The binder covers a patch where a proline-containing loop lies beside several strands and a short turn, offering exposed backbone, hydrophobic side chains and a few charges. This surface belongs to a retroviral-type aspartyl protease from a Nitrospirota bacterium, and the binder is a nanobody. All structures and changes in binding described here are predicted, not measured.

Target: MSTFTTRIRVSYPARPSASREIELVVDTGATLTKLPSELLADLGITPTSKKQMVLADSSIITREAGHAWIAIDGTADLVPVSFGARGEPPLLGATALEILGFVVDPIDQKLVPRPLRDK

Starting nanobody: QVQLQESGGGLVQAGGSLRLSCAASGNTSSIAVLGWYRQAPGKEREFVAGIVLVITDYADSVKGRFTISRDNAKNTVYLQMNSLKPEDTAVYYCAAYLHRSVPIYWGQGTQVTVSS

A model of the two together, with the target as the first chain:
Amino acid sequence: MSTFTTRIRVSYPARPSASREIELVVDTGATLTKLPSELLADLGITPTSKKQMVLADSSIITREAGHAWIAIDGTADLVPVSFGARGEPPLLGATALEILGFVVDPIDQKLVPRPLRDK
Amino acid sequence: QVQLQESGGGLVQAGGSLRLSCAASGNTSSIAVLGWYRQAPGKEREFVAGIVLVITDYADSVKGRFTISRDNAKNTVYLQMNSLKPEDTAVYYCAAYLHRSVPIYWGQGTQVTVSS
């Protein structure tokens, strides 16, 4: 599996015009996009739920979750995100890629747009 | 493709109220976020208020005076403007952010003039 980073813009859902840019690793193995809790708090994004996550060692943790407006290149949408602890690397996860309509090109290490499926 | 049409602008004295409306047509099921922006002469267009689902936000300069609301059955967003001040004078634009789209769709604008 290739690892690469991309840049996204993140904003409070009701104010997409006021964004912060962040570079993060694309990780198709992560269900939710994980963003720094301090970044989310600075944007006014607060948790609306808690989610149980299964780690690689099969342990279970509870993580706060909410929603953010996320933009990449020519696409943007409302995306569920998890709140990352201080020092945790941010990750762009599978749910965001599906909502925004991207697939990973592992050869060129980039995101490639894909039309929505009608079935 | 979404079309936005604002109405309800006009001339009002300071301390007065106006209610702006923005009717959306076309592919309205694609609309994710609706909002109001304004542009005074010689200034950049600035955020006034936004709404997505039940989540709202307001510029600090209008908090407590302006209220955004949405009628999904009519595909219409409203801006109730109370306690108007001369500095609220601007062209007000309706804006739509669509699912899976970065470009903002704008209405043609409606003039609000607040006299002292």

Numbering is sequential along each chain, with no antibody scheme. At the start, binder A32, V33 and Y97 gather around target W69. CDR2 and nearby framework residues meet the target loop from Y12 to S17, with a salt bridge from binder D57 to target R15. CDR3 runs along target G74 to D77. Each trial alters the reference, meaning the best design so far.

## Trial 1: V52L

For the V52L variant, binding to the target probably improves. In CDR2, valine touches target P13 and A14, whereas leucine keeps P13 and reaches W69 and L78. Binder I55 also picks up P13. The longer side chain seems to fill this hydrophobic spot better, outweighing lost hydrogen bonds from binder Y58 to target R15 and binder R100 to target R114. V52L enters the reference.

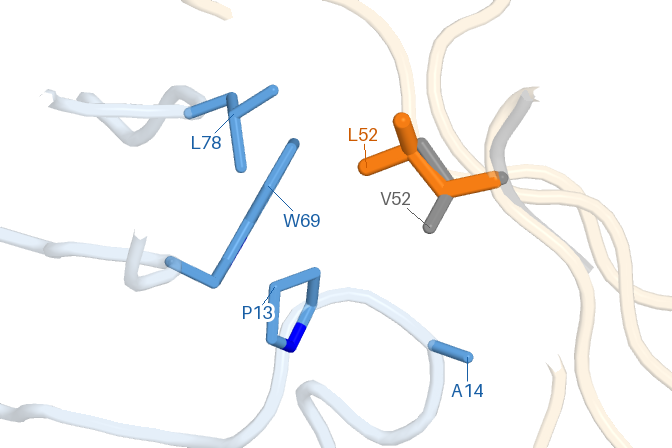
V52L beside target P13, A14, W69 and L78, with the old side chain gray, the new one orange and the target blue. In every panel, a dashed line is a polar contact in that particular model; the text follows the consensus of the predictions, so the two can differ.

## Trial 2: T56V and D57Y

Due to T56V and D57Y, the predicted interaction is badly undermined. The variant has no reliable placement on the target. In the reference, the backbone of binder T56 hydrogen-bonds to target Y12, while D57 lies against Y12 and pairs with R15. Tyrosine cannot form that salt bridge, a plausible cause, though valine also removes a hydroxyl from CDR2.

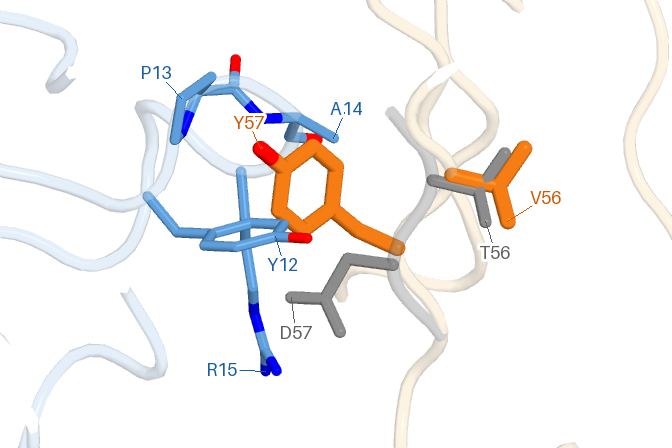
T56V and D57Y laid onto the earlier pose, near target Y12, P13, A14 and R15.

## Trial 3: L52F and R100Q

Checked in silico, L52F with R100Q looks like a major downgrade. Phenylalanine keeps target P13 and L78 but loses W69, and binder I55 slips off P13. In CDR3, glutamine retains the contacts with target A76 and L116 and adds hydrogen bonds to target D77 and I99. The losses therefore point toward the phenylalanine, although this pair alone cannot settle it.

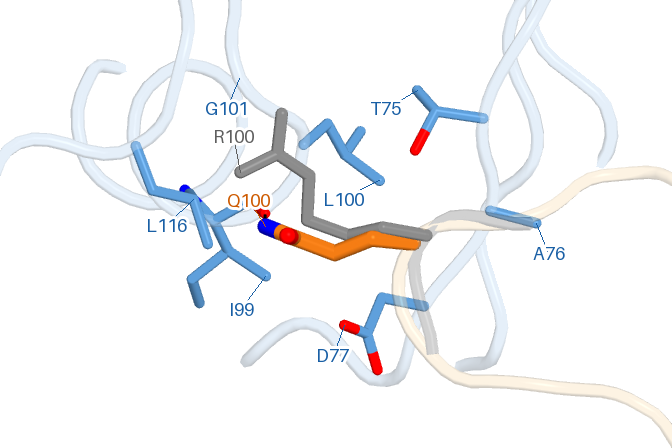
R100Q with target T75, A76, D77, I99, L100, G101 and L116.

## Trial 4: G50S and I51T

With G50S and I51T on the binder, predicted affinity falls far below the reference. Both original CDR2 residues only graze target A14. Serine now hydrogen-bonds to its backbone, while threonine makes no lasting contact. Despite some gains elsewhere, close contacts disappear between binder Y37 and target S17, binder L52 and target W69, and binder D57 and target R15. The new bond may come at the price of shifting the surrounding fit.

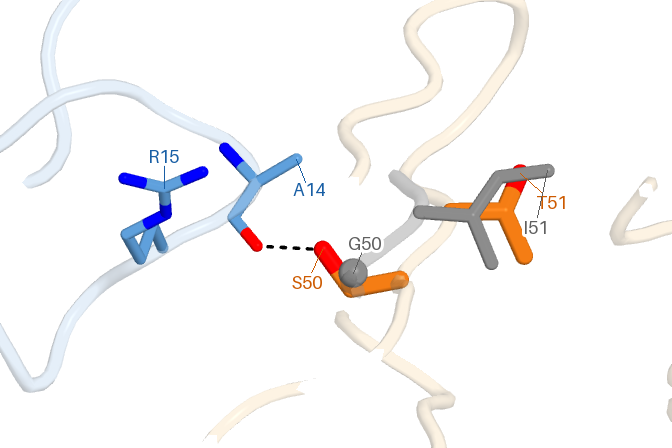
G50S and I51T next to target A14 and R15.

## Trial 5: G50Y and R100S

In this model, G50Y with R100S appears to leave the binder much worse at binding. The nanobody docks differently, with the tyrosine against target G87 and P89. Serine just brushes target A56, where arginine had engaged A76 and L116. A large ring may not fit where glycine sat so close to the target loop, but either change could contribute.

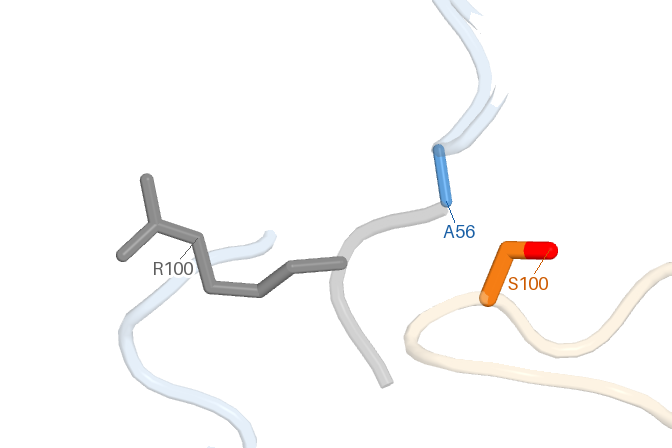
R100S near target A56, with the old binder laid onto the new pose.

## Trial 6: I55M and D57Y

If the binder takes on I55M and D57Y, its engagement will likely be severely impaired. No dependable pose emerges. Methionine replaces a branched side chain resting on target Y12 and P13, and tyrosine again removes the charge facing target R15. Two poor results sharing D57Y make it a suspect, without isolating it.

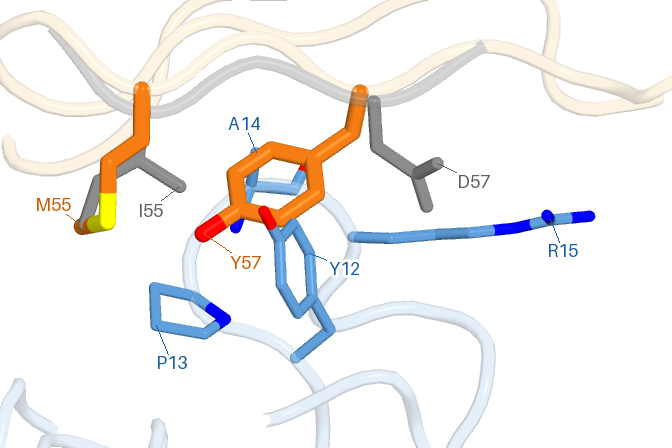
I55M and D57Y laid onto the earlier pose, beside target Y12, P13, A14 and R15.

## Trial 7: Y58W and R100P

For the Y58W and R100P variant, binding probably deteriorates sharply, and the complex cannot be modelled with confidence. Binder Y58 has only a glancing contact with target R15, but R100 pairs backbone to backbone with target A76. Proline lacks an amide hydrogen and restricts the chain, so it could disrupt that pairing. The bulkier tryptophan may also play a part.

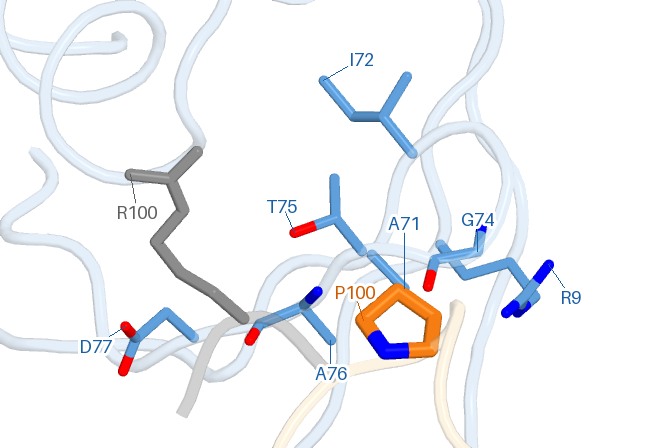
R100P laid onto the earlier pose, with target R9, A71, I72 and G74 to D77.

## Trial 8: S101D

With S101D, the interaction is predicted to be essentially undisturbed. This CDR3 serine skims target G74, T75 and A76, and aspartate skims G74 and A76. Neither side chain seems to do much, which would explain why the added charge is tolerated. The reference keeps serine.

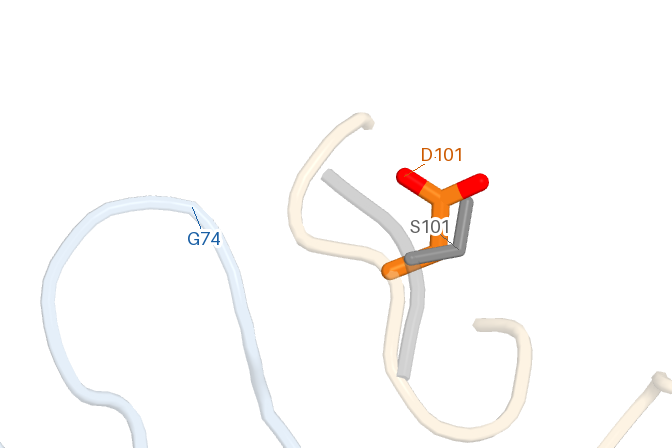
S101D beside target G74.

## Trial 9: L52F

Checked in silico, L52F alone looks like a large step down. The ring again touches target P13 and L78 but not W69. This change is enough to do serious harm without R100Q. Hydrophobicity alone is evidently insufficient here, and a flat, rigid ring probably fits less well than leucine.

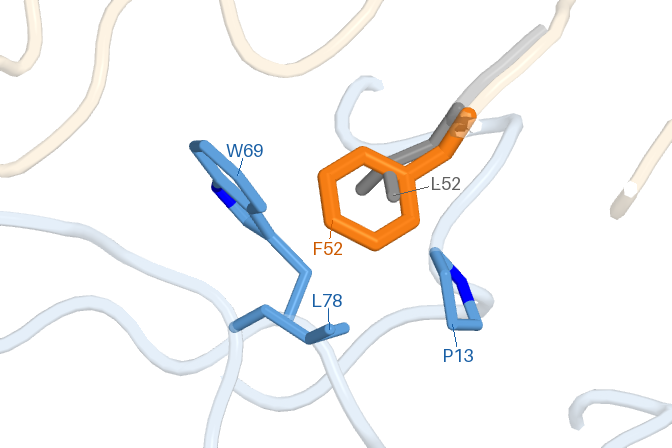
L52F among target P13, W69 and L78.

## Trial 10: G50M and R100Y

With G50M and R100Y on the binder, computed affinity drops steeply. The variant finds no convincing pose. Methionine adds bulk beside target A14, and tyrosine replaces the arginine lying against target L116. Every replacement of G50 so far accompanies a large loss, suggesting little room there, though each comes with a second change.

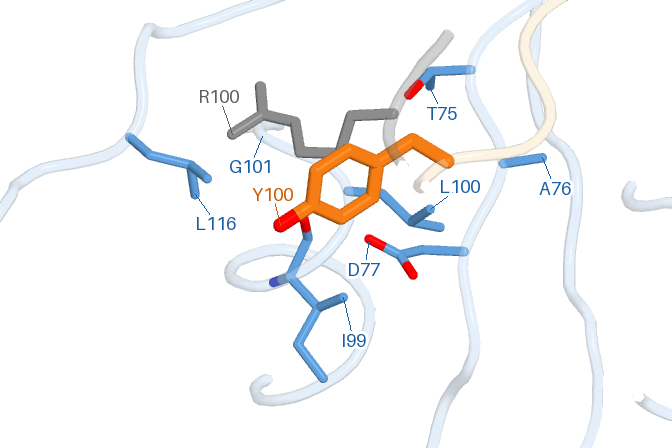
R100Y laid onto the earlier pose, with target T75, A76, D77, I99, L100, G101 and L116.

## Trial 11: Y97R

In this model, Y97R appears to leave the binder worse at binding. Arginine still touches target P16 and W69 from CDR3, although binder R100 loses target L116. An aromatic face probably suits the proline and tryptophan rings better than a flexible, charged chain, even with the same neighbors.

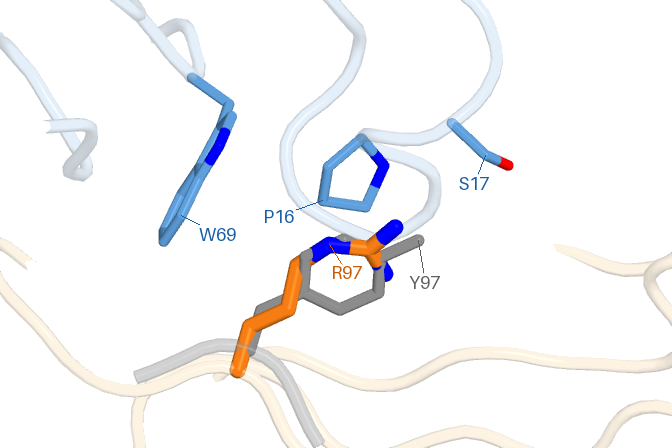
Y97R against target P16, S17 and W69.

## Trial 12: L53G and R100G

If the binder takes on L53G and R100G, its engagement will likely be enhanced. Position 53 has no sustained target contact before or after. G100 gives up target L116 but keeps the backbone pairing with A76 and adds backbone hydrogen bonds to T75 and D77. Binder S101 now also pairs with target A76, and V102 settles against target T75.

Glycine may let CDR3 lie more snugly along the strand, though the contribution of L53G cannot be separated. Both changes join the reference.

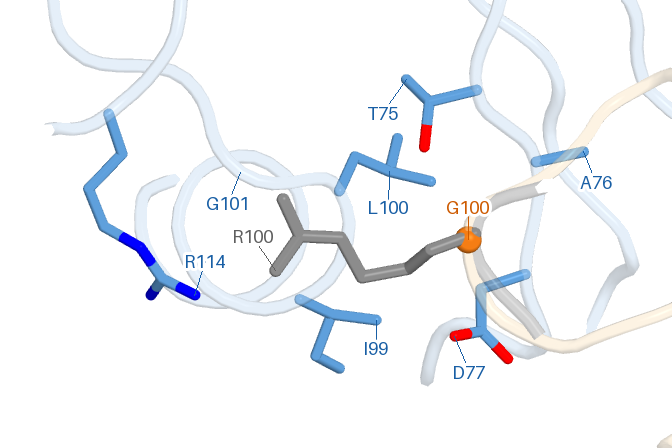
R100G with target T75, A76, D77, I99, L100, G101 and R114.

## Trial 13: D57N and H99Y

For the D57N and H99Y variant, binding probably weakens. Asparagine stays against target Y12 and R15 but trades the salt bridge for a hydrogen bond. Tyrosine touches target W69 and D77, without histidine's hydrogen bond to D77. Binder Y97 also loses W69, and binder S101 and V102 lose their backbone bonds to target A76 and G74. Both changes give up a polar interaction, so either could be responsible.

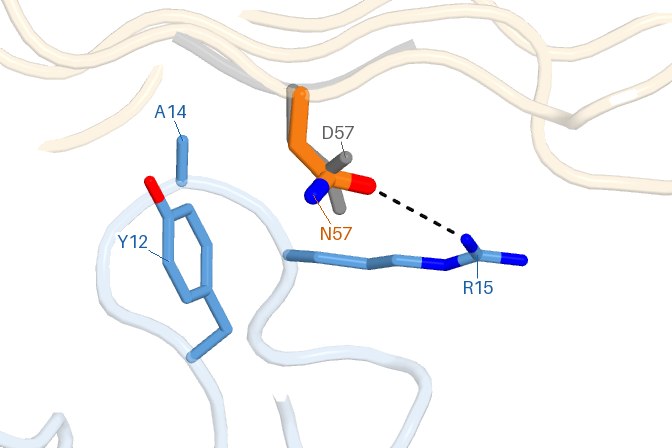
D57N beside target Y12, A14 and R15.

## Trial 14: L52E and I55T

Due to L52E and I55T, the modelled interaction is greatly weakened. Glutamate sits against target P13 and L78, as leucine does in the current reference, but these neighbors offer nothing to balance its charge. Threonine keeps target Y12 and loses P13, while binder V102 loses its backbone bond to target G74. Making this hydrophobic patch more polar is the likely problem.

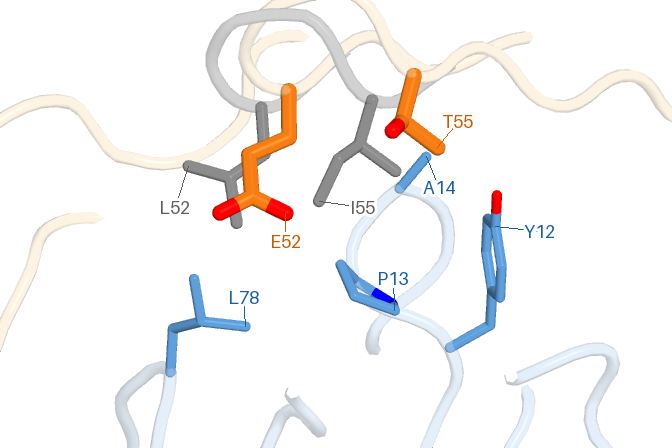
L52E and I55T with target Y12, P13, A14 and L78.

## Trial 15: V33I and L52F

Checked in silico, V33I with L52F looks like a substantial downgrade. In CDR1, isoleucine keeps valine's contacts with target A14, P16 and W69 and adds P13. Phenylalanine touches target P13 and L78, while binder I55 loses P13. Since L52F is harmful alone, this says little about V33I beyond its failure to compensate.

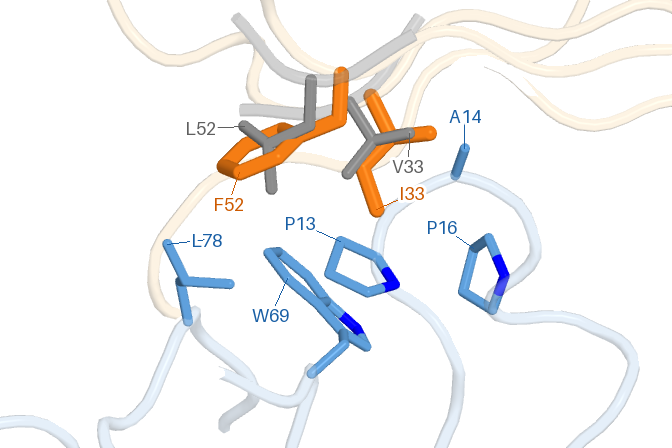
V33I and L52F among target P13, A14, P16, W69 and L78.

## Trial 16: I104T

With I104T on the binder, predicted affinity is far lower than the reference, and no trustworthy pose remains. The isoleucine has no persistent target contact, so the interface does not explain the loss. It might support the shape of CDR3 from within the nanobody.

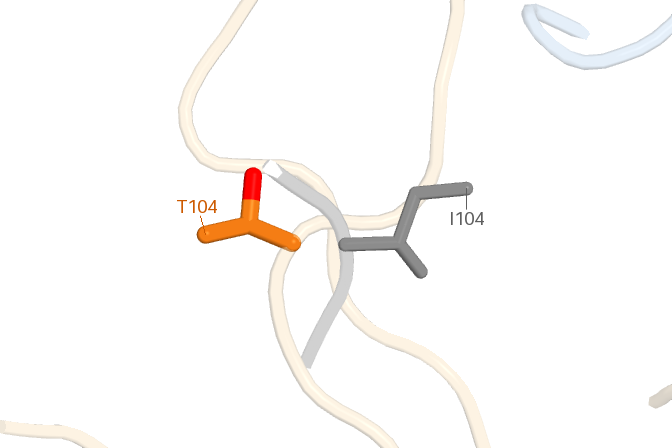
I104T laid onto the earlier pose, with no target residue close enough to draw.

## Trial 17: V54T and P103R

In this model, V54T with P103R appears to leave the binder better at binding. Neither position, in CDR2 and CDR3 respectively, contacts the target consistently before or after. The contacts therefore give no explanation, and an effect on loop shape is only a guess. Both changes are kept.

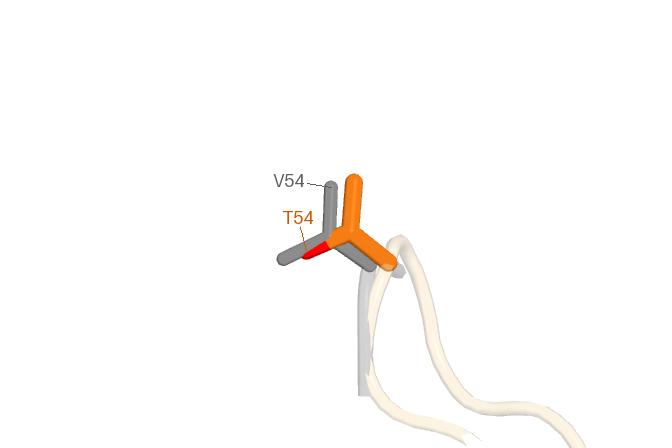
V54T, with no target residue close enough to draw.

## What the predictions favor

The best design comes from trial 17 and carries V52L, L53G, V54T, R100G and P103R. It is predicted to bind far better than the starting nanobody, with a confidently modelled interface.

Final nanobody: QVQLQESGGGLVQAGGSLRLSCAASGNTSSIAVLGWYRQAPGKEREFVAGILGTITDYADSVKGRFTISRDNAKNTVYLQMNSLKPEDTAVYYCAAYLHGSVRIYWGQGTQVTVSS

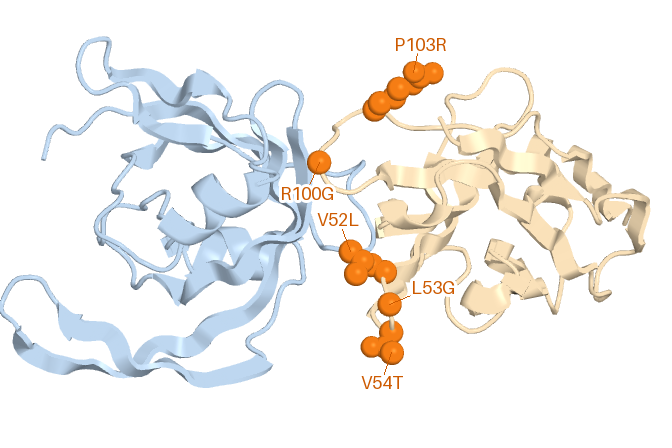
The final complex, with the target pale blue, the binder pale orange and side chains that differ from the start as orange spheres.

The predictions favor well-fitted hydrophobic side chains around target P13, P16, W69 and L78. Leucine is the best residue tried at binder 52, and tyrosine beats arginine at 97. Binder A32, V33 and I55 complete this patch, while framework Y37 and F47 meet target S17 and R15.

The polar contacts worth keeping are binder D57 with target R15 and binder H99 with target D77, though both are tested only in paired changes. Along target G74 to D77, the binder relies largely on backbone hydrogen bonds from positions 100 to 102. Glycine suits 100, at least alongside L53G, and 101 accepts serine or aspartate.

The clearest changes to avoid are L52F, Y97R and I104T. Paired changes also caution against a charge at 52, tyrosine at 57, proline at 100 and anything larger than glycine at 50.